Side-chain swaps in a nanobody against a coelacanth pyrin domain protein

The target was pyrin domain-containing protein 1-like from the coelacanth, Latimeria chalumnae, possibly just one domain of that protein.

Target sequence: MDKPIKHILYNILSELTGSEPKTFKWMLQDLKVKDGYRNILKGELEEADKCDLTDLLISYYPGGYAAEVMKNVLDVINKKDLAAKLNEEVQRGVNTSSTAT

Its site combined helical residues, including the acidic E44, D52 and D55 and the nearby L56, S59 and Y60, with loop residues such as R38, L41 and E47.

The binder was a nanobody of 114 residues, numbered sequentially along the chain rather than by an antibody scheme.

Starting sequence: DVQLQESGGGLVQAGGSLRLSCAASGSIDSLPLLGWWRQAPGKEREFVARILNNTKIKLADSVKGRFTISIDSAENTLALQMNRLKPEDTAVYYCFAFEGLHYWGQGTQVTVSS

Backbone model:
């Protein structure tokens, strides 16, 4: 269970406004992903609310890759302030977490 | 690999009901994403319903209130209960799963006559 990352991703998604959530999903479906991973199907994205999208990202991109994917999409859709915020929140979780055993 | 096999399709009059089942080769409870998609002649395959992480159900707007998706753990099947069927629901229905890869069944024909 990756509670801190799940909440970080959800909170960043919640800062998207207007048409930005739709644009985020559009770019996500066609984003070039690492070998061994799959793109989320367009129909899944179209039906997803922010909670669903968070869970889909984690299901498709486990092991911390979900944050990298989100950052890449945010950069492409010109939300670099949110991409920086995401990176800071992820780094803060890594730097302050000593319970990984 | 996950192998999926649909059953329960057939011909039904408008207003009628059908229940589709999808058998999985492994434990269906372990699959994080399960769903039903459909493809009408000359159209692209479209989303119908899914269960995410065994708890989060989403249905396409066109089937809300008429279709129900569920997991039967005892039978190890994914089910789609289709009520108040319309001619527009006529399609090949595909069982779908994701676990690292996308898995599709062979499809079962549903035909709704007016």
């Amino acid at each position: 269970m990756d509670k801190p990352i799940k909440h970080i991703l959800y909170n960043i998604l919640s800062e998207l406004t207007g048409s930005e959530p739709k644009t985020f999903k559009w770019m996500l479906q066609d984003l070039k992903v690492k070998d061994g991973y799959r793109n989320i199907l367009k129909g899944e994205l179209e039906e997803a609310d922010k909670c669903d999208l968070t869970d889909l990202l984690i299901s498709y991109y486990p092991g911390g890759y979900a944050a990298e994917v989100m950052k890449n999409v945010l950069d492409v859709i010109n939300k670099k302030d949110l991409a920086a915020k995401l990176n800071e929140e992820v780094q803060r979780g890594v730097n302050t977490s000593s319970t990984a055993t | 690999d996950v192998q999926l096999q649909e059953s329960g399709g057939g011909l039904v009059q408008a207003g009628g009901s059908l229940r589709l089942s999808c058998a999985a080769s492994g434990s269906i409870d372990s699959l994080p994403l399960l769903g039903w998609w459909r493809q009408a002649p000359g159209k692209e395959r479209e989303f119908v319903a899914r269960i995410l992480n065994n708890t989060k159900i989403k249905l396409a707007d066109s089937v809300k209130g008429r279709f129900t998706i569920s997991i039967d753990s005892a039978e190890n099947t994914l089910a789609l209960q289709m009520n108040r069927l319309k001619p527009e629901d006529t399609a090949v229905y595909y069982c779908f799963a994701f676990e690292g890869l996308h898995y599709w069944g062979q499809g079962t024909q549903v035909t709704v006559s007016s």

Every structure and outcome here was computed, and none was confirmed by experiment. At each step, a script made swaps in the running best, initially the starting design.

1. We began with P to N at position 32 in CDR1 and F to Y at position 98 in CDR3. Predicted binding was greatly reduced. Binder P32 had grazed target S59, and F98 had rested on target Y60. Both swaps added polar groups, but the variant had no reliable pose, so contacts could not explain the loss.

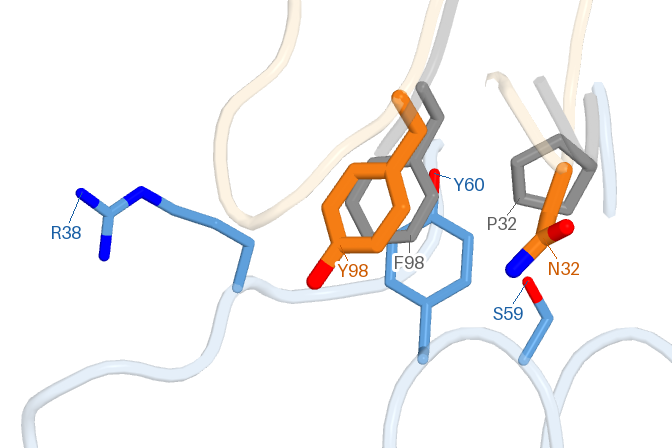
Swaps F98Y and P32N near target R38, S59 and Y60, with old side chains gray, new ones orange and target residues blue. These views use one predicted model apiece and draw its polar contacts as dashes; the text follows the consensus of the predictions, so the two can differ.

2. Next came L to Y at position 33 in CDR1, with F to G at 98 and L to M at 101 in CDR3. The modelled interaction got weaker. Like the leucine, Y33 lay against target E44 and Y60, and it added a hydrogen bond to E44. M101 made a backbone hydrogen bond with target G36. Glycine, however, left nothing at 98 to cover target Y60, which may have outweighed those gains.

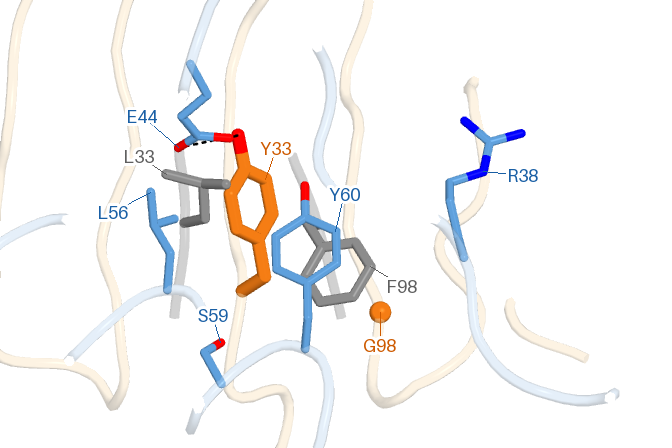
Swaps L33Y and F98G near target R38, E44, S59 and Y60.

3. With L to I at position 33, F to Y at 98 and L to R at 101, predicted binding was essentially unchanged. The branched isoleucine traded target E44 for S59 while keeping Y60, and Y98 reached target R38 as well as Y60. R101 put a positive charge near that same R38, so gains and costs may have cancelled. The starting design stayed the running best.

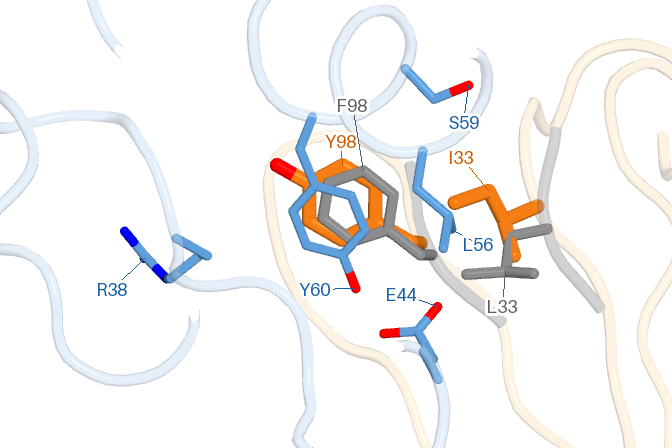
Swaps L33I and F98Y near target R38, E44, S59 and Y60.

4. Swapping R to N at position 50 and L to H at 59, both in CDR2, along with F to L at 98, gave a poorer predicted binder. Binder R50 had formed salt bridges with target E44 and D52, whereas the short, neutral asparagine only brushed E44. L98 still touched target Y60, and H59 remained peripheral, making the lost charge pairing a plausible cause.

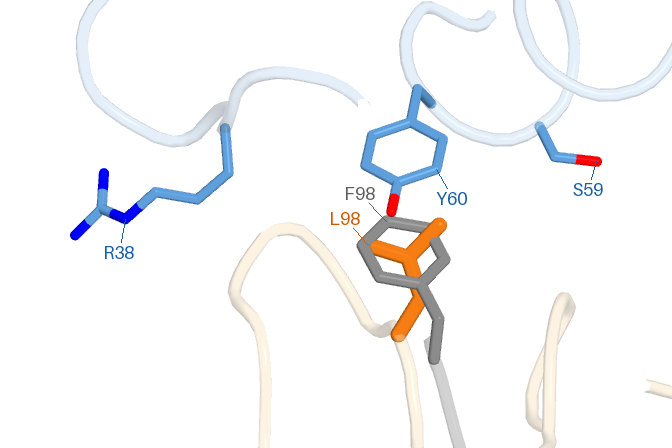
Swap F98L near target R38, S59 and Y60.

5. The combination of L to Y at position 33, R to S at 50 and F to Y at 96 in CDR3 was predicted to be severely damaging. No dependable pose emerged. Serine could not replace the arginine's salt bridges, and tyrosine added a hydroxyl where binder F96 had met the greasy target L41, but the blame could not be assigned.

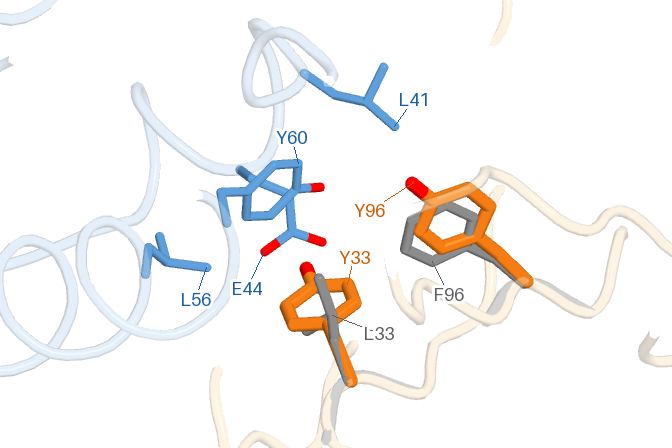
Swaps L33Y and F96Y, laid onto the earlier design's pose, near target L41, E44, L56 and Y60.

6. F to Y at position 98 with L to R at 101 was inferior by the score. Y98 again spanned target R38 and Y60, with R101 near the like charge of R38, while binder K56 lost its salt bridge to target D52. This was step 3 without the isoleucine, which suggested that I33 helped in this setting.

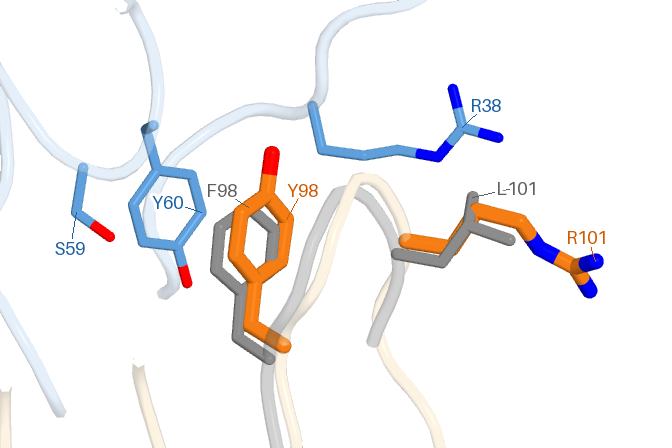
Swaps F98Y and L101R near target R38, S59 and Y60.

7. Pairing K to R at position 56 in CDR2 with L to R at 101 made the modelled interaction stronger. The lysine had bridged to target D52 and D55; the arginine bridged to D49 and D52. Its broad, charged tip may suit this acidic cluster, and R101 showed no obvious favorable contact, though neither swap was tested alone. Both entered the running best.

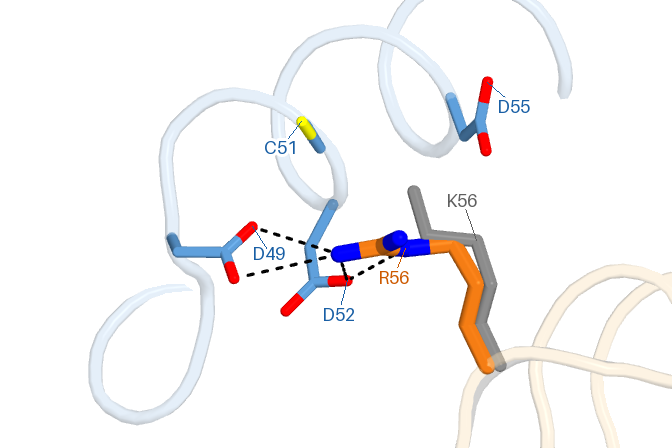
Swap K56R near target D49, C51, D52 and D55.

8. On this new background, P to N at position 32 and F to Y at 98 gave a far poorer predicted binder. N32 found no stable partner, and Y98 only repeated the phenylalanine's contacts with target R38 and Y60. Binder L33 and R50 also let go of target E44. The new polar groups apparently earned nothing in return.

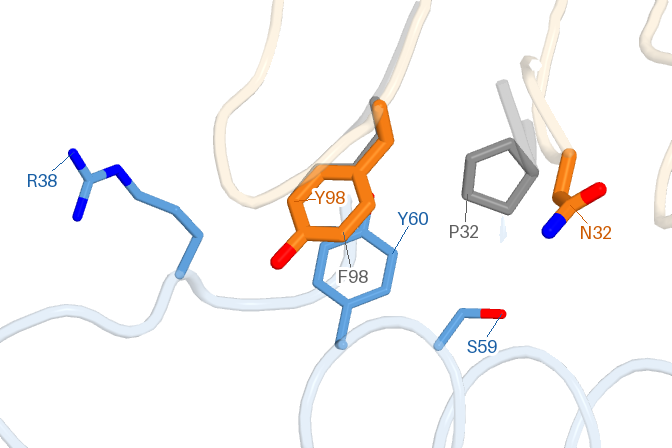
Swaps F98Y and P32N near target R38, S59 and Y60.

9. We then had L to F at position 31 and L to I at 33 in CDR1, with T to G at 55 in CDR2. Predicted binding was improved, and all three were carried forward. I33 lay on target S59 and Y60 instead of E44 and Y60. Binder R56 gained a salt bridge to target D55, and K58 a hydrogen bond to the backbone of target E47, although R50 lost its bridge to E44. Positions 31 and 55 had no steady target contact before or after, so any contribution was probably indirect, perhaps through loop shape.

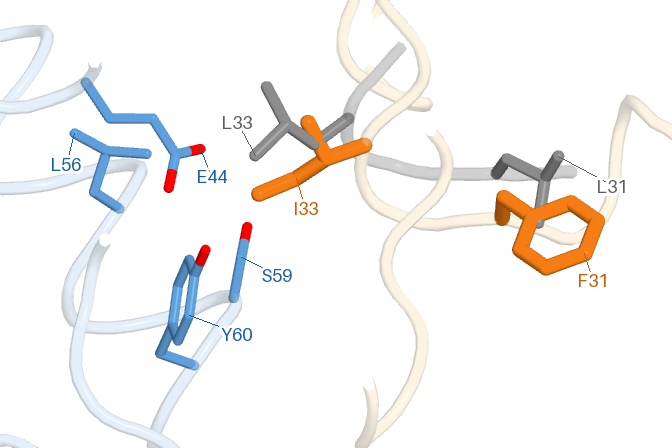
Swaps L33I and L31F, with target E44, L56, S59 and Y60.

10. After I to V at position 33 and F to V at 98, the modelled interaction got much weaker. Both valines still touched target Y60, but V33 no longer reached target S59, nor V98 target R38. Binder H102 also lost its hydrogen bond to Y60. The smaller side chains probably left this patch underfilled.

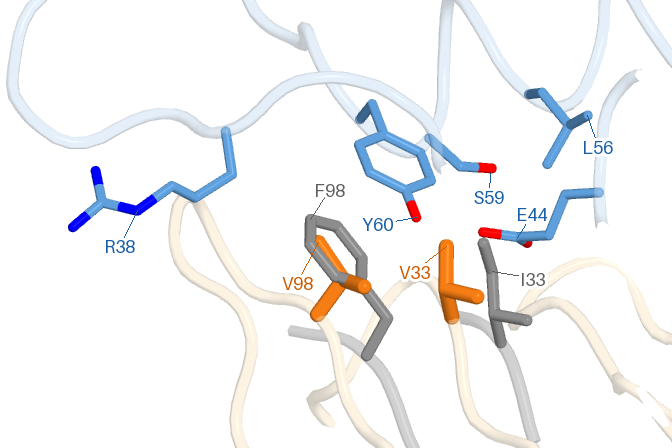
Swaps I33V and F98V near target R38, S59 and Y60.

11. P to N at position 32 and F to Y at 98 came up again and were predicted to be advantageous. Where proline had only skimmed target S59, N32 settled against it and hydrogen-bonded to its backbone. Y98 kept the ring contacts and added hydrogen bonds to the backbone of target R38 and Y60. Both joined the running best. This same pair had been heavily penalized in steps 1 and 8, so the swaps from step 9 presumably positioned the loops to give these polar groups partners.

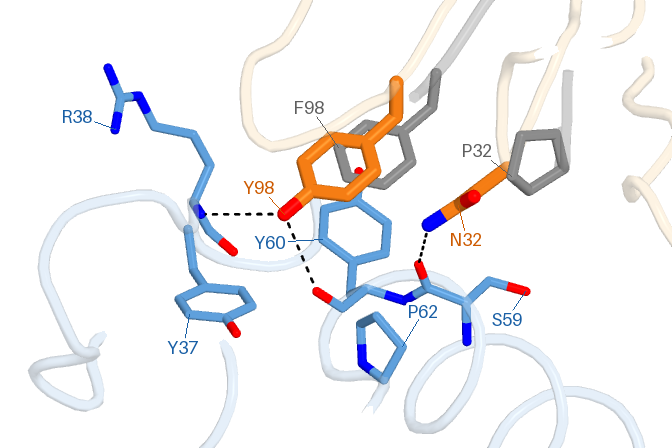
Swaps F98Y and P32N near target Y37, R38, S59, Y60 and P62.

12. K to R at position 58 in CDR2, together with F to K at 96, was far inferior by the score. R58 kept the lysine's links to target E47 and D52 and added a salt bridge to D49. K96 bonded to target E44 and Y60 but gave up the phenylalanine's contact with L41, and binder N32 lost its hydrogen bond to target S59. The extra salt bridges seemingly could not repay the lost hydrophobic cover and the cost of burying a charge.

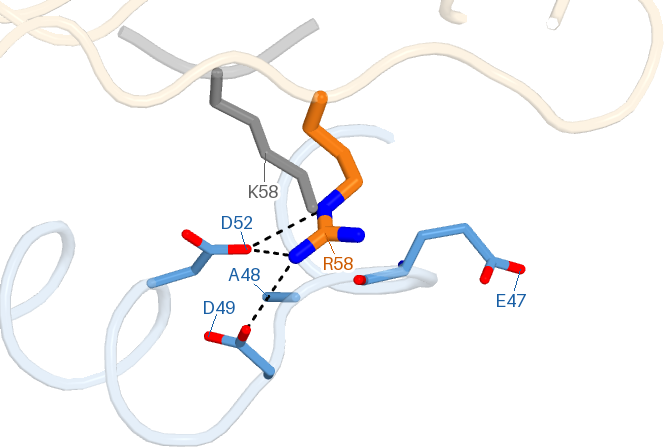
Swap K58R near target E47, A48, D49 and D52.

13. With N to H at position 32 and G to V at 100 in CDR3, predicted binding was sharply reduced. H32 kept the backbone hydrogen bond to target S59 but no longer sat snugly against it. V100, like the glycine, hardly met the target, yet binder Y98 lost its hydrogen bond to target R38. A branched residue may have distorted CDR3, though the contacts changed little for so large a loss.

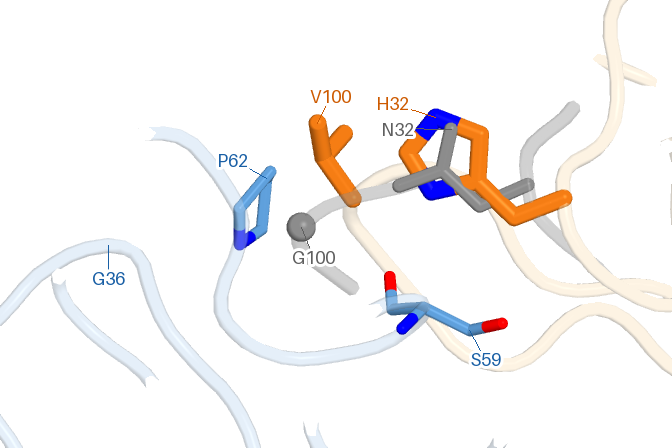
Swaps N32H and G100V near target G36, S59 and P62.

14. I to L at position 33 and G to R at 100 made a poorer predicted binder. Leucine only grazed the target where isoleucine had pressed on S59 and Y60. R100 gained a hydrogen bond to the backbone of target G36, but binder Y98 again lost its bond to target R38, hinting that the loop needed glycine's flexibility.

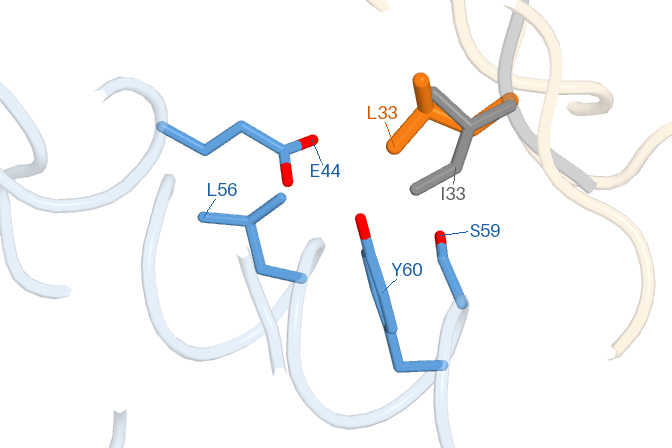
Swap I33L near target E44, L56, S59 and Y60.

15. R to L at position 50, R to E at 56 and Y to S at 98 were together predicted to be very damaging. The variant could not be placed with confidence. The swaps removed the arginines that had paired with target D52 and D55, brought an acid to that acidic patch, and took away the ring on target R38 and Y60. Any of these could have mattered.

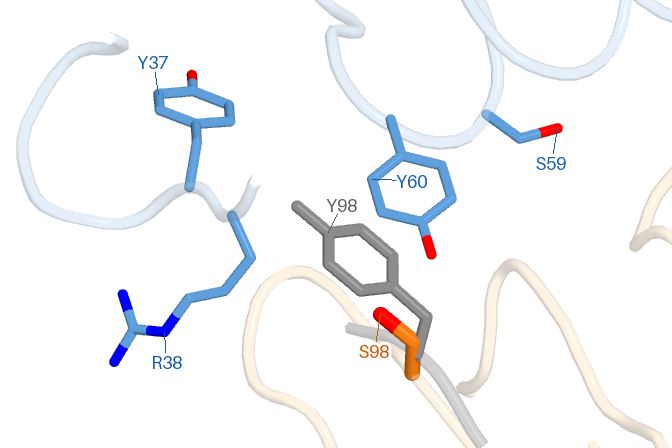
Swap Y98S, laid onto the earlier design's pose, near target Y37, R38, S59 and Y60.

16. Two CDR2 swaps, L to S at position 52 and R to L at 56, weakened the modelled interaction. S52 hydrogen-bonded to target D55, which the leucine had simply leaned on. L56 touched D55 but could not form the arginine's salt bridge, and binder R50 lost its bridge to target D52. Relief from the like charge of target K6 apparently did not compensate.

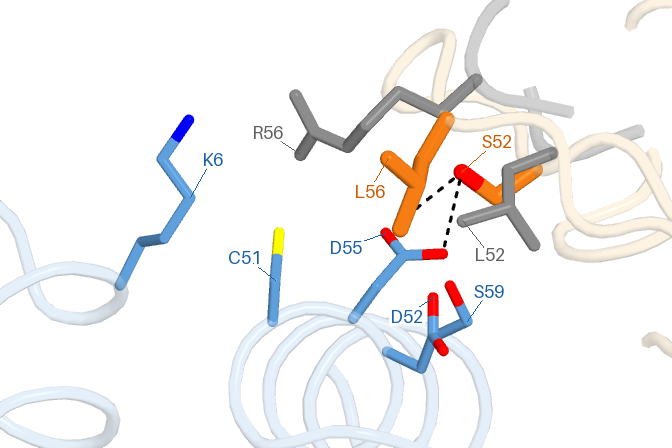
Swaps R56L and L52S near target K6, D52 and D55.

17. R to V at position 50 with L to M at 59 was predicted to be strongly damaging. Valine gave up the arginine's salt bridge to target D52 and its contact with target L56, and binder K58 lost its bonds to target E47 and D52. M59 had no lasting contact, but the leucine had offered little, so position 50 was the likelier cause.

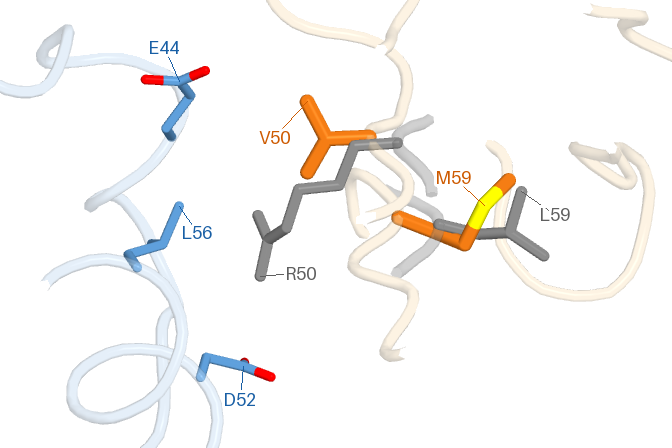
Swaps R50V and L59M, with target E44, D52 and L56.

The overall best was the design from step 11, a far better predicted binder than the start, with a confidently modelled interface. It carried F31, N32, I33, G55, R56, Y98 and R101.

Final sequence: DVQLQESGGGLVQAGGSLRLSCAASGSIDSFNILGWWRQAPGKEREFVARILNNGRIKLADSVKGRFTISIDSAENTLALQMNRLKPEDTAVYYCFAYEGRHYWGQGTQVTVSS

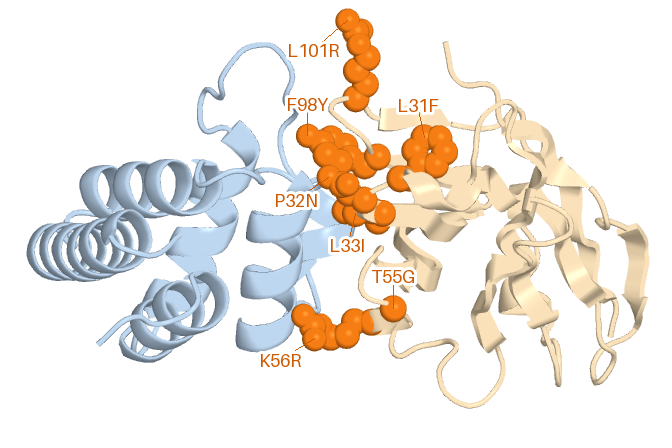
The final complex, with the target pale blue, the binder pale orange and side chains that differ from the start as orange spheres.

So what did this target want? The predictions favored positive charge in CDR2, with binder R50 and K58 facing target D52 and binder R56 facing target D55. They favored hydrophobic cover of target L41 by binder W37, F96 and W104. Around target R38, S59 and Y60, they favored isoleucine at binder position 33, an aromatic ring at 98 and the retained H102. Binder N32 and Y98 paid off only once the surrounding loops let them bond to the target backbone.

The predictions argued against removing the charge at binder position 50 or 56, shrinking 98, putting a charge at 96 or replacing G100. Those swaps all came in combinations, so each warning is an inference. Above all, a new hydrogen bond or salt bridge did not guarantee better predicted binding, and the same swaps could fare very differently on a new background.